The target was a bacterial HEPN domain-containing protein.

Target sequence: MSFLTHCERGRSCMSDLDHARQMLAIARRDLKALGGMLDTDIFAYEIFGFHAQQAVEKTLKAWIAALGGSYGFTHDLGLLLDTLKNLGVDCSRFSDLPDLTIFAVHFRYDDAGDDCGFPEREEVLEKVAELVTHIEQILS

Starting nanobody, numbered sequentially along its chain: EVQLVESGGGVVQPGGSLRLSCVASRIGYILYAMAWYRQTPGNQRDWLATISRKGRTTYADSVKGRFTVSRDNAKNTVYLQMNSLRPEDTALYYCRDLIPDYWGQGTLVTVSS

Predicted structure:
Amino acid sequence: MSFLTHCERGRSCMSDLDHARQMLAIARRDLKALGGMLDTDIFAYEIFGFHAQQAVEKTLKAWIAALGGSYGFTHDLGLLLDTLKNLGVDCSRFSDLPDLTIFAVHFRYDDAGDDCGFPEREEVLEKVAELVTHIEQILS
Amino acid sequence: EVQLVESGGGVVQPGGSLRLSCVASRIGYILYAMAWYRQTPGNQRDWLATISRKGRTTYADSVKGRFTVSRDNAKNTVYLQMNSLRPEDTALYYCRDLIPDYWGQGTLVTVSS
């Protein structure tokens, strides 16, 4: 019995790409919403950061799925990038994105106004857009 | 509603150059991350280049070294300088606003002898 008996005939491979495209569509909506969170008087940086992390996580998971890889239920962006690297992908231009992981695993009550050490929101937004656009081309 | 308007397309000989421009139709609309794509008949749109608001650029391997994306934020305009054009560069060229995901209507570039 071949590996194909573990995958439903044809449907599993199409479902993996469809799943990846669905995750990417959700990530694109998260990206659009991030564009509305640039006002520092309205949104704390950790709120922006959490949604930026969510967009990146969904996009990296879509990328892994498109390559036939597997991922667990994790918020660790570094682990997801390592998984992509092990699948043969050069992710070096996205190597600063794992810093966003802290916003999904740590919500510190005293961090609301502390933007020290993180890039400007516009810079983060544009890096997330670059990642999303890259995966859109792969899945096209 | 915002429209992106490309211009600068035309007919050019192989080895020639063209510069494309992209502007937003709405006064006061700020262009953040922008990208250029091209499409030939019967094919998907191919990504060519991306530029951030502060000017950081990335390129597809197929055009690296020949095409340069740039911007003039005072004019709210993004450019694609295309040098050493080849017949395979013949396509409809689009600019795209990557964040709210708007596309232009495209400008045709034809490279023929």
């Amino acid at each position: 019995m071949s590996f194909l008996t573990h995958c439903e005939r044809g449907r599993s491979c199409m479902s993996d790409l469809d799943h990846a495209r669905q995750m990417l569509a959700i990530a694109r909506r998260d990206l659009k919403a991030l564009g509305g969170m640039l006002d520092t008087d309205i949104f704390a940086y950790e709120i922006f950061g959490f949604h930026a992390q969510q967009a990146v996580e969904k996009t990296l998971k879509a990328w892994i799925a498109a390559l036939g890889g597997s991922y667990g239920f994790t918020h660790d962006l570094g682990l997801l990038l390592d998984t992509l690297k092990n699948l043969g992908v050069d992710c070096s231009r996205f190597s600063d994105l794992p810093d966003l992981t802290i916003f999904a695993v740590h919500f510190r009550y005293d961090d609301a106004g502390d933007d020290c050490g993180f890039p400007e929101r516009e810079e983060v937004l544009e890096k997330v857009a670059e990642l999303v656009t890259h995966i859109e081309q792969i899945l096209s | 509603e915002v429209q992106l308007v490309e211009s600068g397309g035309g007919v050019v000989q192989p080895g020639g150059s063209l510069r494309l421009s992209c502007v937003a139709s709405r006064i006061g609309y700020i262009l953040y991350a922008m990208a250029w794509y091209r499409q030939t008949p019967g094919n998907q749109r191919d990504w060519l280049a991306t530029i951030s608001r502060k000017g950081r650029t990335t390129y597809a391997d197929s055009v690296k070294g020949r095409f340069t994306v740039s911007r003039d934020n005072a004019k709210n305009t993004v450019y694609l300088q295309m040098n050493s054009l080849r017949p395979e560069d013949t396509a409809l060229y689009y600019c795209r606003d990557l964040i709210p995901d708007y596309w232009g209507q495209g400008t045709l570039v034809t490279v023929s002898s």

All structures and outcomes here were predicted by computation, not measured in an assay.

Predicted binding deteriorated sharply after the substitution of D to Y at binder position 101. In the starting design, this CDR3 aspartate lay against target R28, whereas the variant could not be placed on the target with confidence. A small acid is a natural partner for arginine, so the lost charge, the bulky ring or both may have been responsible.

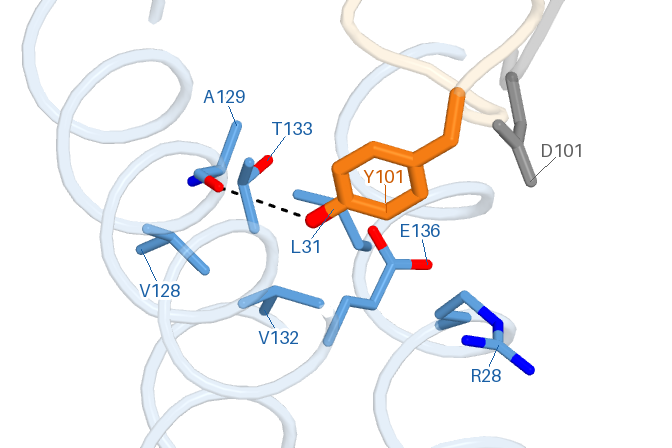
D to Y at position 101, with the old side chain gray, the new one orange and target residues, including R28 and E136, blue. Each close-up shows one of several predicted models, with close polar atoms joined by dashes; the discussion ignores those that don't recur across predictions.

The variant combining S to L at position 52 with R to K at position 53 was a much weaker predicted binder than the starting design. In CDR2, S52 had grazed target E126, and R53 had formed a backbone hydrogen bond with it. No reliable complex emerged, and the effects of the two substitutions could not be separated.

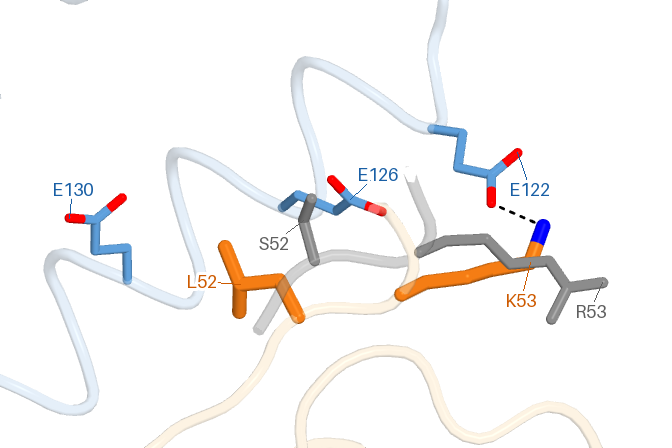
S to L at position 52 and R to K at position 53, with target E122, E126 and E130.

Carrying S to R at position 52 alone, the binder outperformed the starting design in the predictions and became the running best. Where serine had only brushed target E126, arginine packed against E126 and E130 and formed a salt bridge with E130. This fuller contact apparently outweighed both the nearby positive charge of target K127 and the loss of binder R56's bridge to E130.

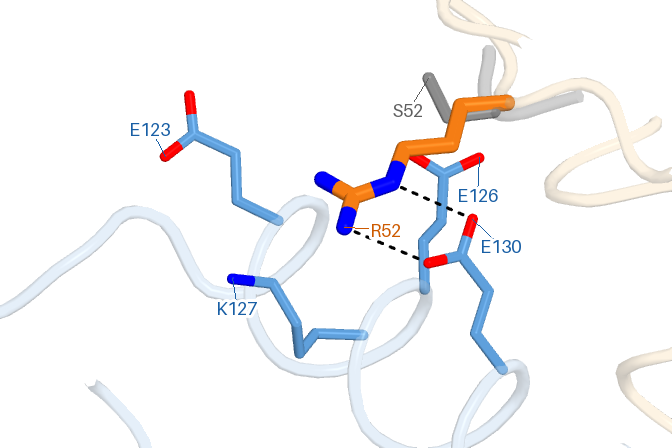
S to R at position 52, with target E123, E126, K127 and E130.

With R to K at position 53 added to that design, the modelled grip was far looser than before. Binder R53 had rested on target E122 and made the backbone hydrogen bond to E126, but the lysine variant had no dependable binding geometry. Keeping the positive charge was evidently not enough in this background.

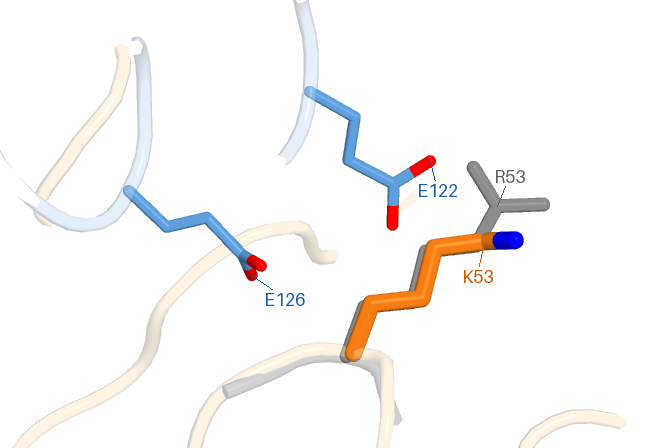
R to K at position 53, laid onto the earlier design's pose, with target E122 and E126.

The computed outcome of P to D at position 100 was positive for binding, and D100 joined R52 in the running best. The CDR3 proline had packed against target K32, which aspartate scarcely reached. Binder I99 also lost contact with target L31 and A129, and binder D101 lost a salt bridge to R28. These losses did not explain the gain, though an acid near K32 might offer longer-range attraction.

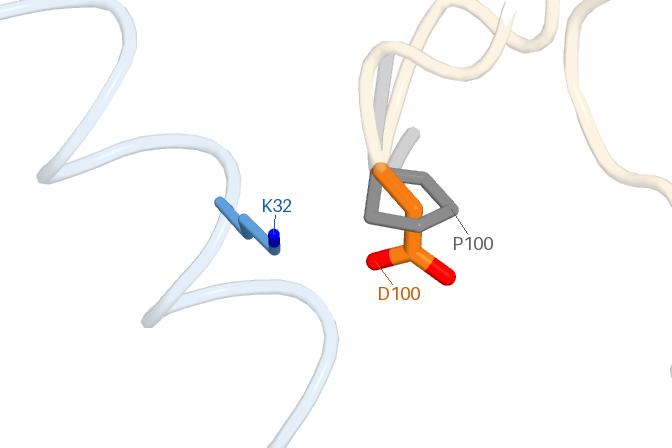
P to D at position 100, with target K32.

The binder bearing L to N at position 98 was predicted to stick less well than the running best. Like leucine, asparagine at this CDR3 site made a backbone hydrogen bond to target R28 and touched T133, while binder R52 drew away from target K127 and stopped packing on E130. A polar amide may have covered the helix surface less favorably than leucine's hydrocarbon.

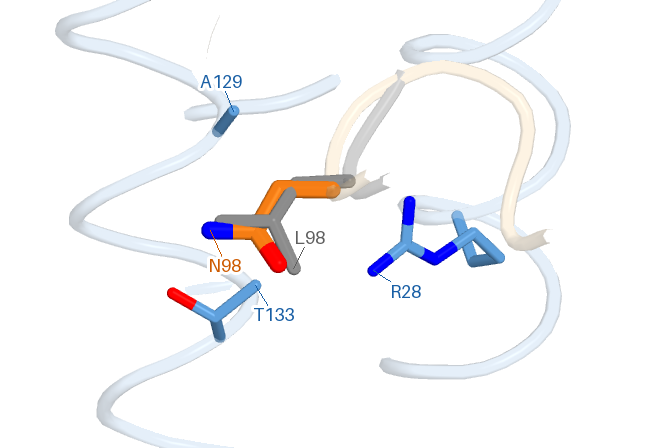
L to N at position 98, with target R28, A129 and T133.

Modelled binding fell steeply after I to A at position 99. The CDR3 isoleucine had packed against target L125, and with alanine no trustworthy placement was found. A methyl group was probably too short to preserve that hydrophobic contact.

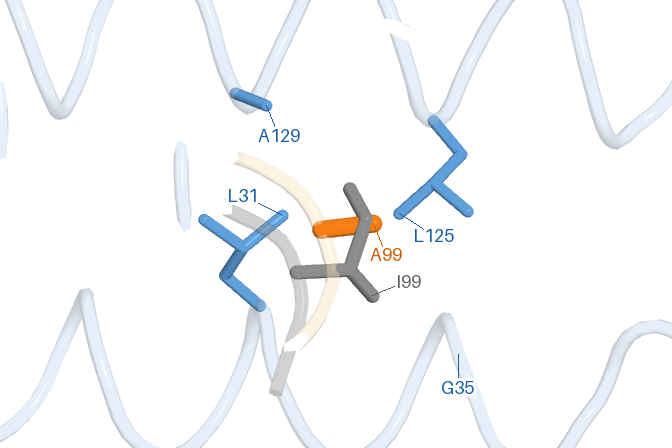
I to A at position 99, with target L31, G35, L125 and A129.

Set against the running best, the variant with R to I at position 52 was a weaker predicted binder. Isoleucine still packed against target E126 and E130, but gave up the E130 salt bridge and the contact with K127. In CDR1, binder Y32 and A33 lost their hold on E126, including a backbone hydrogen bond, and binder R56 came near the like charge of K127. A restored bridge from binder D101 to target R28 apparently did not compensate.

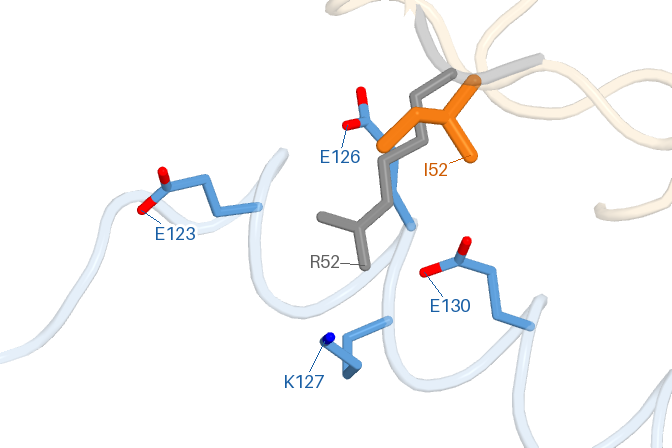
R to I at position 52, with target E123, E126, K127 and E130.

Carrying D to E at position 101, the binder fell far short of the running best in predicted binding. Aspartate had lain against target R28, while the glutamate variant could not be positioned reliably. Since the charge was unchanged, the result suggested little tolerance for a longer side chain.

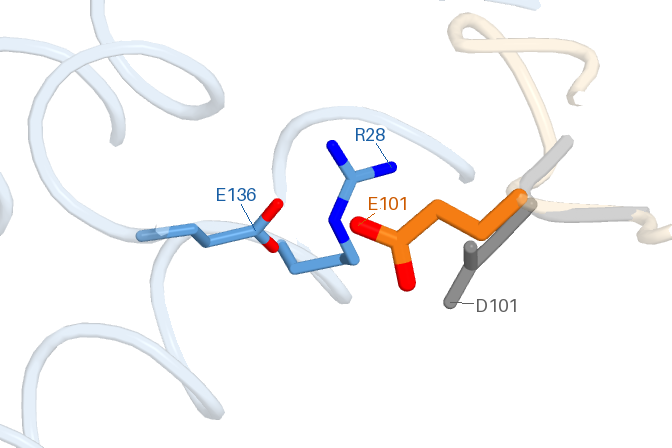
D to E at position 101, laid onto the earlier design's pose, with target R28 and E136.

After L to V at position 98, the computed grip was looser than before. The backbone hydrogen bond to target R28 survived, but valine packed on A129 instead of T133, and binder R52 lost its packing against target E130. Hydrophobicity alone thus seemed insufficient, and leucine's reach and shape probably mattered too.

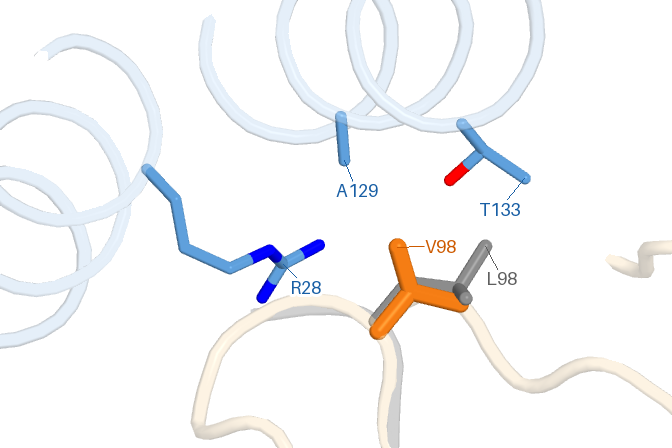
L to V at position 98, with target R28, A129 and T133.

For R to N at position 53, the computed outcome was strongly negative. Arginine's packing on target E122 and backbone hydrogen bond to E126 gave way to an uncertain complex. A short, neutral amide was plausibly a poor replacement for a long cation beside these glutamates.

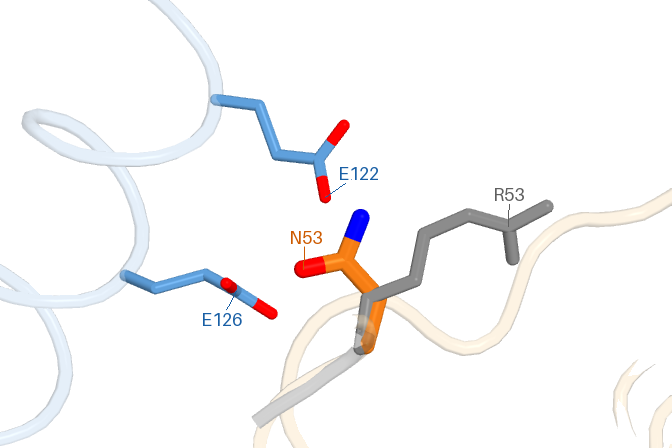
R to N at position 53, laid onto the earlier design's pose, with target E122 and E126.

The binder bearing D to N at position 101 was expected to stick far worse than the running best. Asparagine still lay against target R28, but the binder shifted, parting its Y32 from target L38 and its framework Q44 from target S140, and breaking the backbone hydrogen bond between its W47 and target Q137. Because asparagine is nearly the size of aspartate, this pointed to a need for the negative charge.

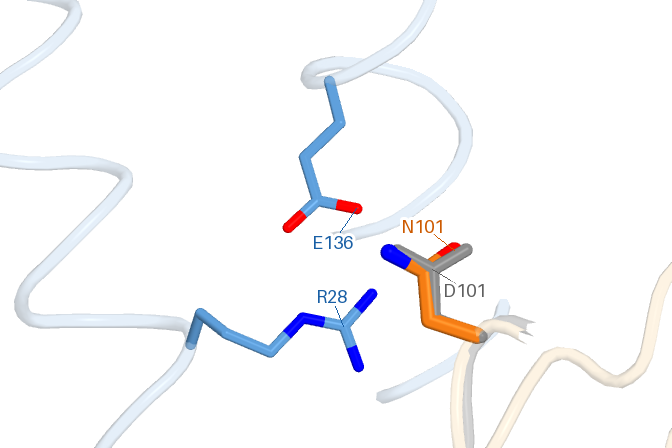
D to N at position 101, with the old binder laid onto the new pose beside target R28 and E136.

Predicted binding deteriorated greatly after A to H at position 33 together with L to F at position 98. Both sites kept their backbone hydrogen bonds. Histidine traded packing on target E126 for A129 and E130 and hydrogen-bonded to T133, while phenylalanine spread beyond T133 to R28, L31, V132 and E136. However, binder Q44 lost its contact with target S140, and binder W47 its hydrogen bond to Q137. The larger rings may have displaced the framework, though neither could be blamed individually.

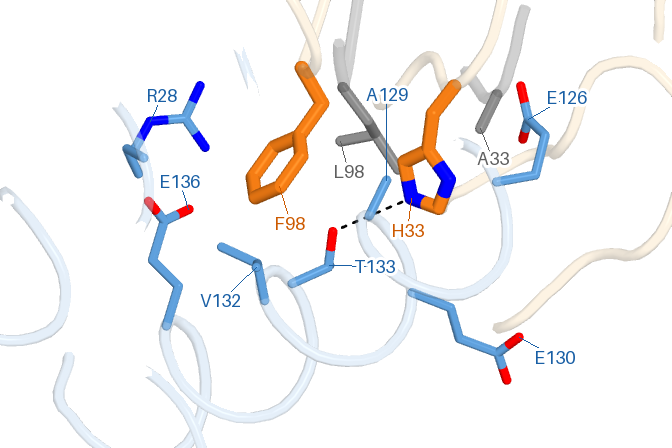
A to H at position 33 and L to F at position 98, with target residues including R28, E126 and T133.

The variant pairing R to T at position 52 with R to K at position 53 was a stronger predicted binder than the running best, and replaced it. Threonine kept the packing on target E126 and E130, giving up the E130 salt bridge but also the like-charge contact with K127. Lysine retained the backbone hydrogen bond to E126 and formed a salt bridge with E122, and binder R56 gained one with target E123. Since K53 had fared badly beside L52 or R52, its effect seemed to depend on context, perhaps a smaller neighbor or the D100 acquired in the meantime.

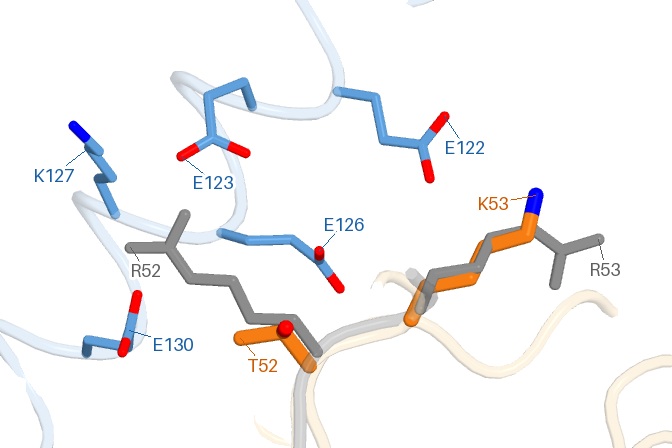
R to T at position 52 and R to K at position 53, with target E122, E123, E126, K127 and E130.

With T to S at position 52, the binder roughly matched the running best in modelled binding, and T52 was retained. Serine only skimmed target E126 and E130, where threonine had packed, and binder K53 lost its salt bridge to target E122. Neither the closer packing nor that bridge therefore appeared essential.

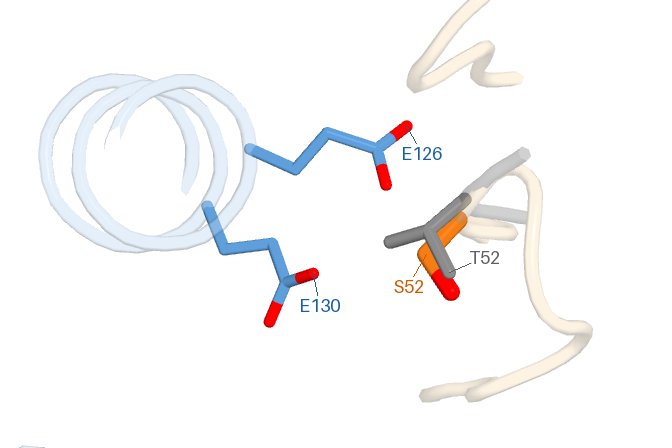
T to S at position 52, with target E126 and E130.

Following Y to N at position 32, the predicted grip was looser than that of the running best. The CDR1 tyrosine had spanned target L38, E122, L125 and E126, whereas asparagine made no lasting contact, and binder T52 stopped packing on target E130. The broad ring probably covered the leucines and the glutamates' carbon chains as a small amide could not.

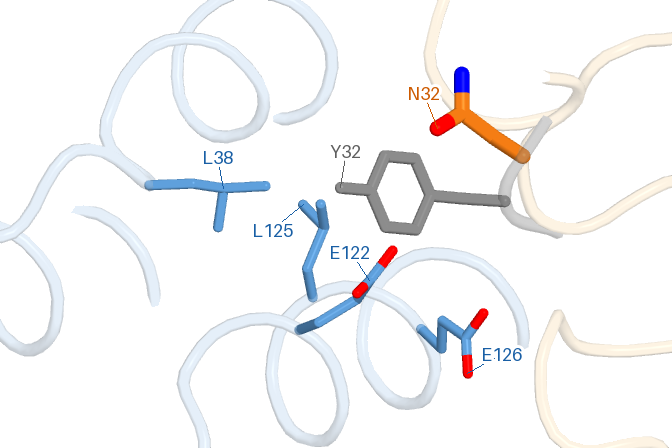
Y to N at position 32, with target L38, E122, L125 and E126.

The best design overall carried S to T at position 52, R to K at position 53 and P to D at position 100. It was predicted to bind far better than the starting nanobody, with a confidently modelled interface.

Final sequence: EVQLVESGGGVVQPGGSLRLSCVASRIGYILYAMAWYRQTPGNQRDWLATITKKGRTTYADSVKGRFTVSRDNAKNTVYLQMNSLRPEDTALYYCRDLIDDYWGQGTLVTVSS

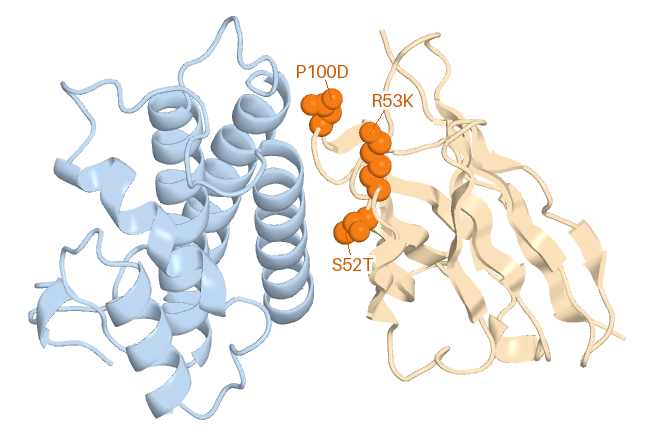
The whole final complex, with the target pale blue, the binder pale orange and the side chains that differ from the start as orange spheres.

The predictions favored a binder that met the target's acidic helix face, E122, E123, E126 and E130, with long cations at CDR2 positions 53 and 56. Positions 52 and 53 were best chosen together: small, polar threonine or serine suited K53, while R52 served beside R53, and variants with leucine or isoleucine at 52 lost ground. Nonpolar packing was best supplied by the binder's aromatic Y32 and its I99, both against target L125, and by its L98 against target T133. Backbone hydrogen bonds tied binder A33 and L98 to target E126 and R28, respectively. Binder W47 on target Q137 and the salt bridge from binder R96 to target E136 completed the interface, though neither position was varied.

Near target K32 and R28, the predictions preferred aspartate at binder positions 100 and 101, and at 101 both its length and its charge seemed to matter. The changes to avoid were replacing D101, trimming or making polar the packing residues at 32, 98 and 99, and enlarging 33 and 98 together, which added local contacts yet greatly weakened predicted binding.